# Substitutions in a nanobody modelled against ribosomal protein bS6

The target was small ribosomal subunit protein bS6 from Chlamydiota.

Target sequence: MKKQKKQLYEGMFIISTHLSEDARNHALKRVTSKIETFDGKTEKVIEMGRKKLAYEIRMHKEGYYYLIYFNADTNILAELQREFHLNEDLLRFVLEKTDRVLESLEFKKLVETEG

Starting nanobody, numbered sequentially along the chain: QVQLVESGGGLVQAGGSLRLSCTASGRIFYRYELAWFRQAPGKEREFLATVDWGNGYSYYMDSVKGRFTISRDKGKNTVYLQMDSLKPEDTAVYYCTAAHLLFPEGKYWGQGTQVTVSS

All structures and binding effects described here came from computation, not from measurement.

1. In the model, Y30F/H100F/F103P rendered the binder far less sticky toward the target. In the parent sequence, at this point the starting nanobody, CDR3 residue Phe103 rested against target Met48 and Phe107. Binder Tyr30 only grazed target Glu96 and Leu102, and binder His100 had no steady partner. The mutant could not be placed with confidence. Proline may have removed hydrophobic contact and bent the loop, but no single substitution could be blamed.

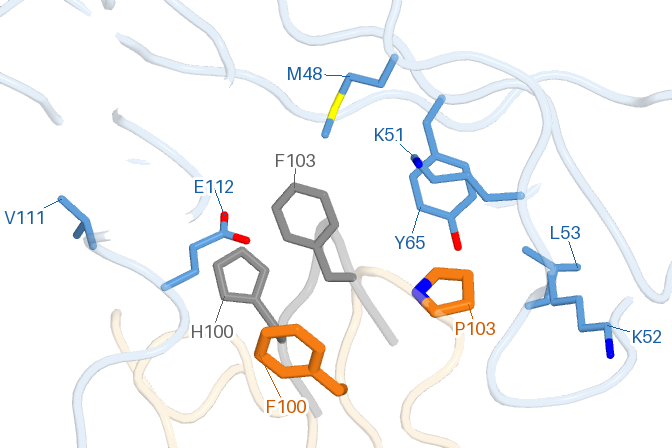
F103P and H100F near target Met48, Lys51 and Glu112, with old side chains in gray, new ones in orange and target residues in blue. Each close-up shows one of several predicted models, with close polar atoms joined by dashes; only those that persist from model to model count as bonds in the text.

2. On the matter of R27G/Y30K/R31F, all in CDR1, predicted binding suffered. Binder Arg31 had formed a salt bridge with target Glu10 and a hydrogen bond to target Tyr69, while Arg27 and Tyr30 made only glancing contacts. Phenylalanine could supply neither polar interaction, but with no reliable pose and several changes together, the cause stayed open.

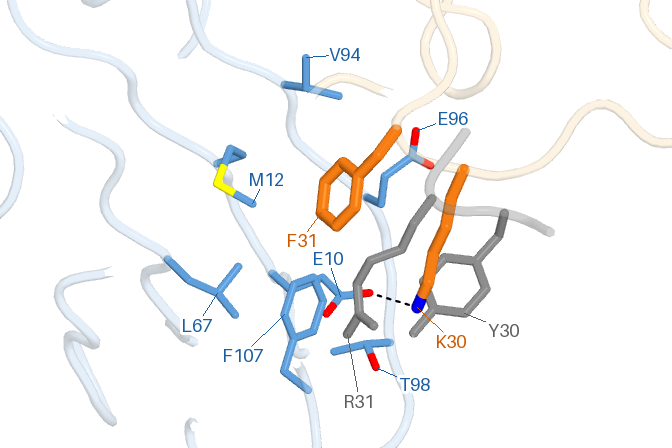
R31F and Y30K with target Glu10, Met12 and Glu96.

3. Grafting G106P onto the parent sequence greatly loosened its predicted grip on the target, and no dependable pose emerged. Binder Gly106 in CDR3 had no steady target contact, so lost contacts did not explain this. Glycine permits backbone angles that proline forbids, and the loop may have needed them to position its neighbours.

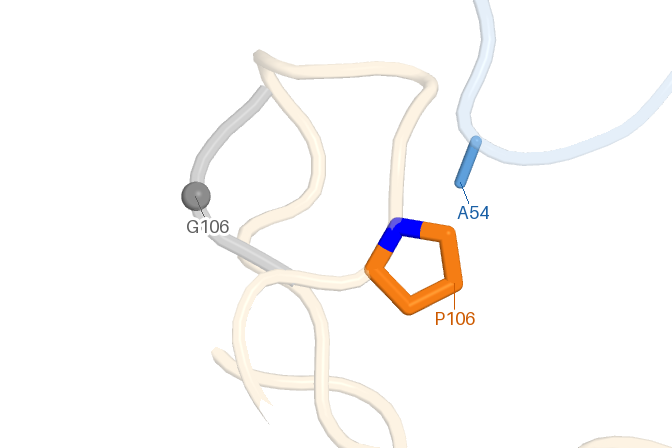
G106P laid onto the parent pose, with target Ala54.

4. For Y30R/R31E/K107M, the direction of predicted binding was downward. Glutamate replaced the binder arginine that had paired with target Glu10, possibly turning attraction into repulsion. Methionine could not repeat the hydrogen bond from binder Lys107 to the backbone of target Ala54, and the lightly engaged Tyr30 changed as well. The mutant's placement was uncertain, and these effects could not be separated.

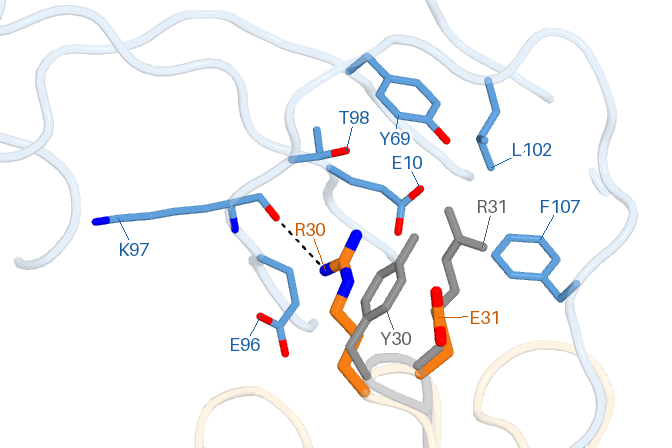
R31E and Y30R with target Glu10, Tyr69 and Glu96.

5. L102Y/P104S/K107S was expected to weaken the complex severely. All three CDR3 residues had engaged the target: Leu102 lay against target Met12 and Leu67 and hydrogen-bonded through its backbone to target Lys51, while Pro104 and Lys107 met target Ala54. No convincing complex was found. The loop's size, stiffness and polarity had changed together, and any of these might have mattered.

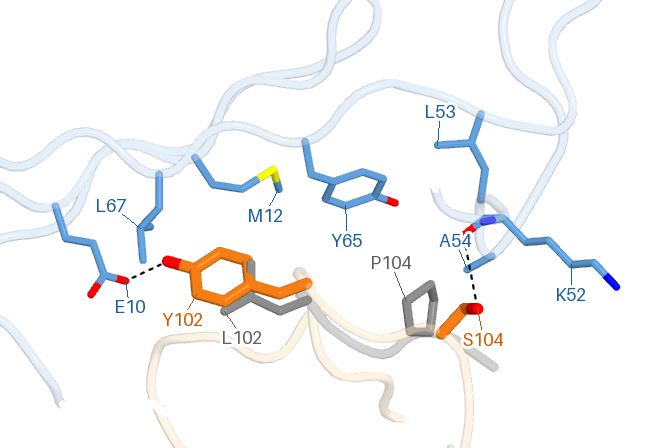
L102Y and P104S with target Met12, Ala54 and Leu67.

6. N55W made the modelled binder less sticky toward the target and left its pose unresolved. Binder Asn55 in CDR2 had hydrogen-bonded to the backbone of target Leu95. A small amide suits the exposed edge of a strand, and the bulky indole probably could not reproduce that geometry.

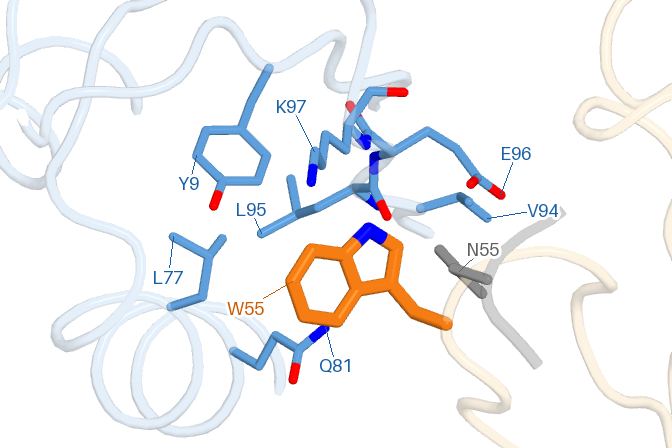
N55W with target Val94, Leu95 and Glu96.

7. With G54N, predicted binding suffered. Binder Gly54 in CDR2 had only brushed target Glu96, and the mutant gave no trustworthy pose. So light a contact explained little. The turn may have favored glycine's flexibility or lacked room for a side chain.

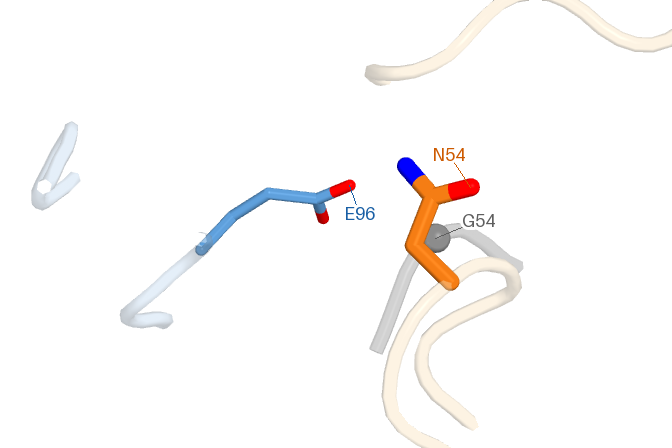
G54N laid onto the parent pose, with target Glu96.

8. Introducing R27L into the parent sequence loosened its computed grip, with no settled pose. Binder Arg27 in CDR1 had skimmed Glu114 and Gly115 at the target's C-terminus. Leucine may have forfeited a loose attraction to that acidic tail, although the contact was too faint to establish this.

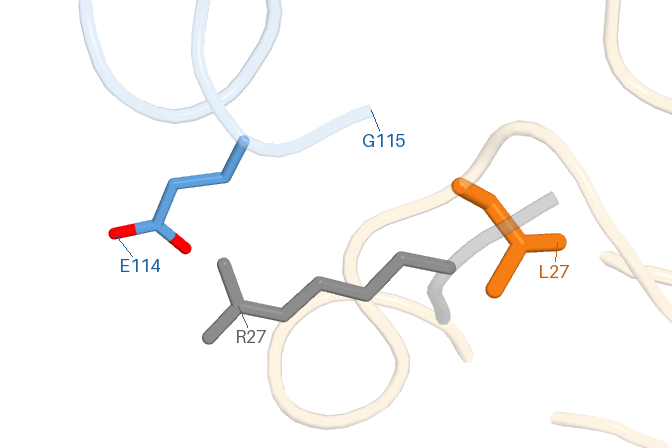
R27L laid onto the parent pose, with target Glu114 and Gly115.

9. For F29K, predicted binding moved neither clearly up nor down. Binder Phe29 in CDR1 had leaned on target Gly115, whereas lysine found no lasting partner. Packing against the last residue of the chain, which is often mobile, apparently contributed little. The substitution was not kept.

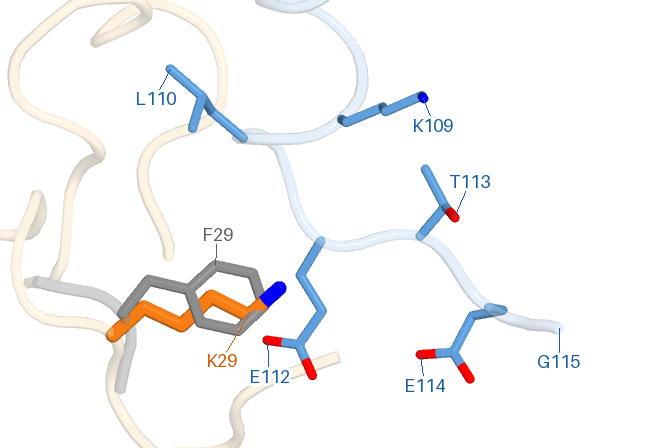
F29K with target Glu112, Glu114 and Gly115.

10. P104F was expected to weaken the complex greatly. Binder Pro104 had fitted against Ala54 in a target loop, and the mutant could not be docked reliably. Phenylalanine preserved hydrophobicity, so the loss suggested that proline's compact shape or its restraint of the CDR3 backbone mattered.

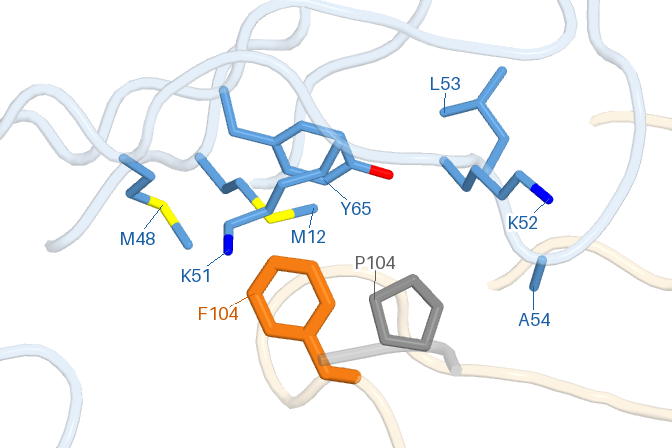
P104F with target Leu53, Ala54 and Tyr65.

11. In the model, T50V left the binder about as sticky as before. Binder Thr50 in CDR2 had just reached target Tyr55 and Arg92, and valine, similar in shape but nonpolar, settled against Tyr55. Binder Pro104 gained contact with target Tyr65, but binder Leu102 lost its backbone hydrogen bond to target Lys51. These changes may have offset each other, and the parent sequence stayed as it was.

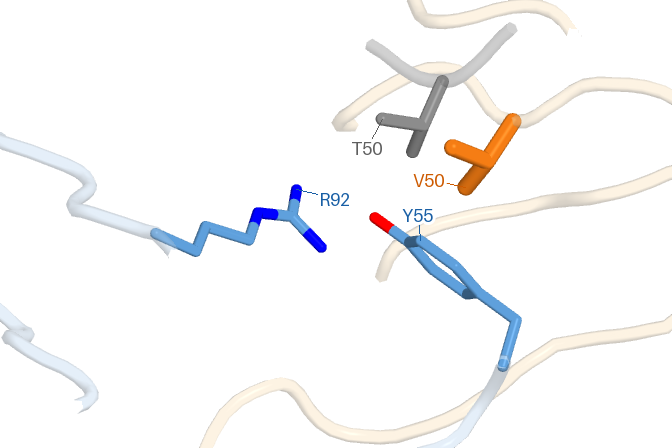
T50V with target Tyr55 and Arg92.

12. As for P104D, predicted binding suffered, though less than with phenylalanine. No firm pose replaced the one in which binder Pro104 met target Ala54. Since both a small charged residue and a large nonpolar one fell short, the rigid, compact proline ring seemed to be what this position favored.

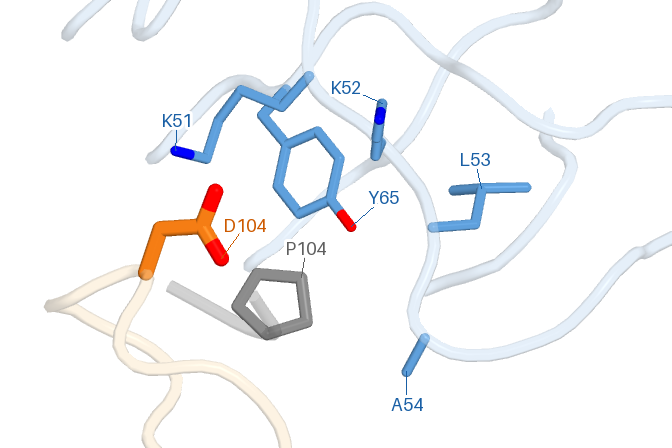
P104D laid onto the parent pose, with target Lys51, Lys52 and Ala54.

13. Grafting L102S onto the parent sequence sharply loosened its predicted grip, leaving the pose in doubt. Binder Leu102 had covered Met12 and Leu67, nonpolar residues on the target's sheet. Serine could in principle keep the backbone hydrogen bond to target Lys51, so the loss of hydrophobic packing was the likelier cause.

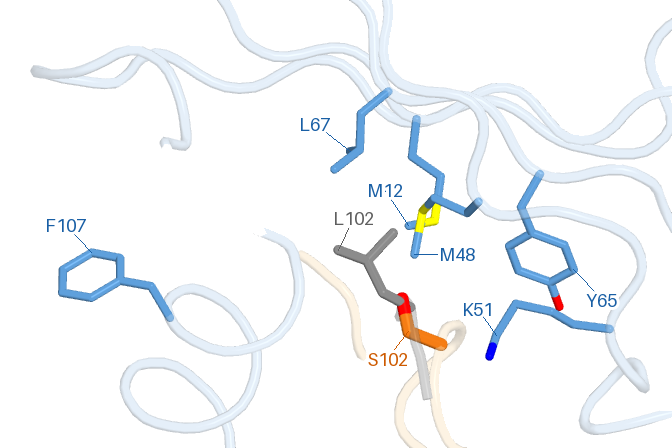
L102S with target Met12, Lys51 and Leu67.

14. For F29Y/G54K/F103T, the computed trend in binding was downward, and no credible pose was obtained. The binder lost the Phe103 ring that had met target Met48 and Phe107, along with the glycine beside target Glu96. Position 29, by target Gly115, had already tolerated lysine, making the other substitutions likelier suspects, though none was isolated.

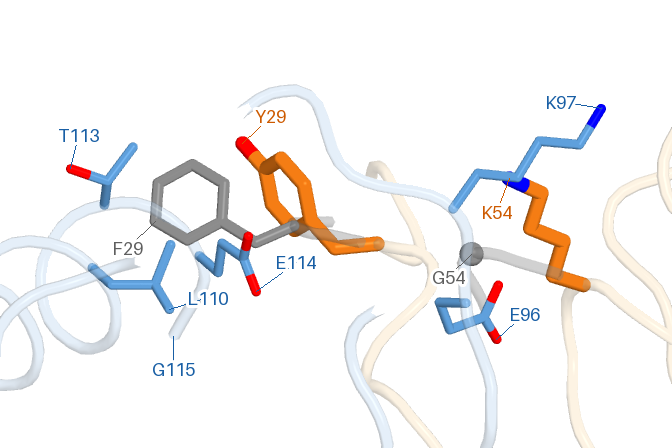
F29Y and G54K with target Glu96, Glu114 and Gly115.

15. L102R was expected to weaken the complex greatly, and the mutant had no well-defined placement. Arginine had the length that serine lacked, but would have brought a charge to target Met12 and Leu67. Together with the tyrosine in mutant 5, these results suggested that binder position 102 needed a nonpolar side chain of about leucine's size.

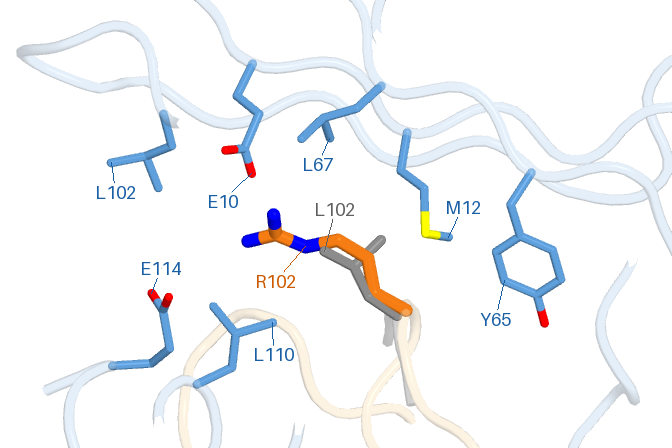
L102R with target Glu10, Met12 and Leu67.

16. In the model, F29S/D52N/S58P rendered the binder far stickier toward the target, and this mutant became the parent sequence. Binder Ser29 gave up the contact with target Gly115, Asn52 lay against target Val94 as the aspartate had, and Pro58 lightly touched target Arg92, where serine had had no steady partner. The pose shifted. Binder Tyr30 gained a hydrogen bond to target Glu10, and binder Arg31 and Glu33 gained packing with target Met12 and Tyr55, respectively. Binder Leu102 lost its contact with target Leu67 and its backbone bond to Lys51. A neutral amide may have suited the nonpolar valine better, and proline may have stiffened CDR2, but the credit could not be divided.

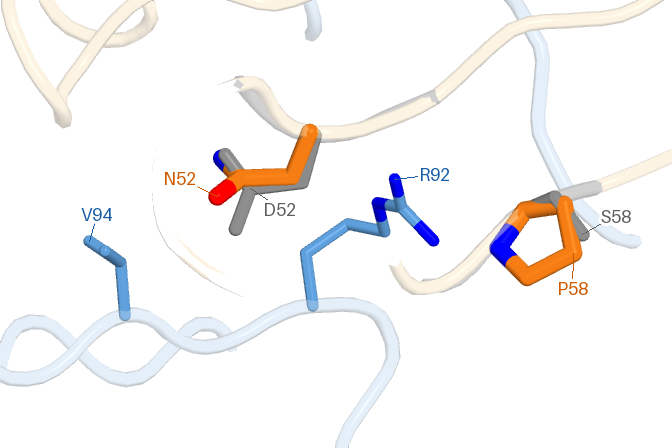
D52N and S58P with target Arg92 and Val94, the old binder laid onto the new pose.

17. On the matter of R31G, predicted binding improved, and the substitution was carried into the parent sequence. Binder Arg31 had paired with target Glu10 and pressed against Met12, whereas glycine only grazed target Met12 and Val94. Binder Ser29 and His100 gained hydrogen bonds to target Glu112, with His100 also packing there. Lost were the bond from binder Tyr30 to target Glu10 and the packing of binder Ala99 and Leu101 against target Tyr55 and Met12, respectively. The salt bridge was therefore dispensable in this background. Removing the side chain may have let the loops settle toward Glu112, which the phenylalanine and glutamate tried in earlier combinations might not have allowed.

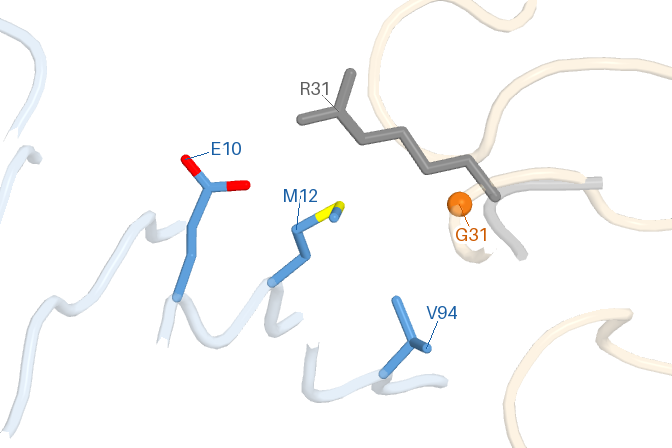
R31G with target Glu10, Met12 and Val94.

18. Adding Y59R to the parent sequence greatly loosened its predicted grip. Binder Tyr59 in CDR2 had lain against target Ile57 and Arg58 and hydrogen-bonded to the Arg58 backbone. Arginine kept the Ile57 contact and bonded instead to the backbone of target Leu91, but put its positive charge near target Arg92. Binder Glu33 and Ala99 gained contacts with target Arg92 and Tyr55, respectively, while binder Thr50 lost its packing against Tyr55, and binder Tyr57 and His100 lost hydrogen bonds to target Arg92 and Glu112. Charge repulsion and loss of the ring probably outweighed the gains, and tyrosine was retained.

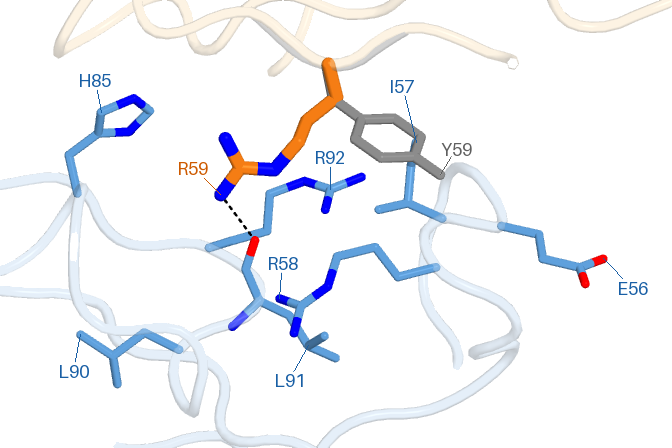
Y59R with target Ile57, Arg58, Leu91 and Arg92.

The best design overall was mutant 17, carrying F29S/R31G/D52N/S58P. Its interface was modelled with confidence, and its predicted binding was far better than the starting nanobody's.

Final sequence: QVQLVESGGGLVQAGGSLRLSCTASGRISYGYELAWFRQAPGKEREFLATVNWGNGYPYYMDSVKGRFTISRDKGKNTVYLQMDSLKPEDTAVYYCTAAHLLFPEGKYWGQGTQVTVSS

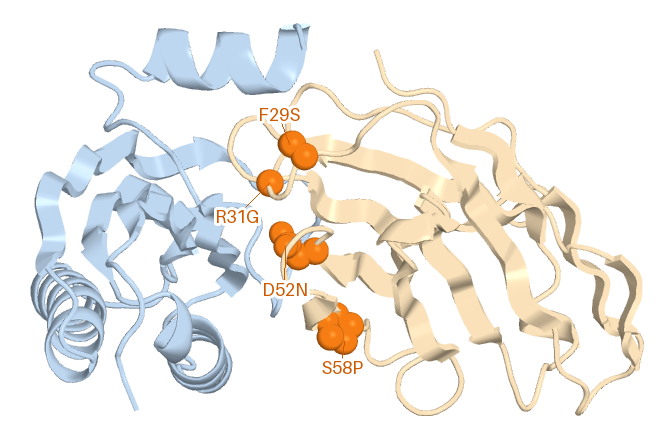
The whole final complex, with the target in pale blue, the binder in pale orange and the side chains that differ from the start as orange spheres.

For this target, the predictions favored a CDR3 that presented nonpolar side chains to the sheet and its neighbouring loop. Single substitutions in the starting design supported leucine at binder position 102, proline at 104 and glycine at 106. In the final model, binder Leu102 met target Met12, Met48 and Lys108 and again hydrogen-bonded through its backbone to Lys51, while binder Pro104 met target Leu53 and Ala54. Binder Leu101 lay against target Ile14, Arg92 and Phe93, and binder Phe103 against target Lys108, Lys109 and Glu112, though neither was tested alone.

Target Tyr55 was surrounded by binder Ala35, Phe37, Phe47, Thr50 and Lys107, with hydrogen bonds from Thr97 and the Glu33 backbone. Near target Arg58 and Arg92, the models favored an acidic partner, binder Glu33, and the uncharged rings of binder Tyr57 and Tyr59. Along the strand from target Phe93 to Glu96 they favored small residues, binder Asn52, Gly54 and Asn55. Target Glu112 was served by hydrogen-bonding groups on binder Ser29, Tyr32 and His100, with glycine preferred over arginine at binder position 31.

The predictions argued against polar or charged residues at binder position 102, replacing Pro104 or Gly54, proline at 106, a bulky ring at 55, leucine at 27, and a positive charge at 59 beside target Arg92.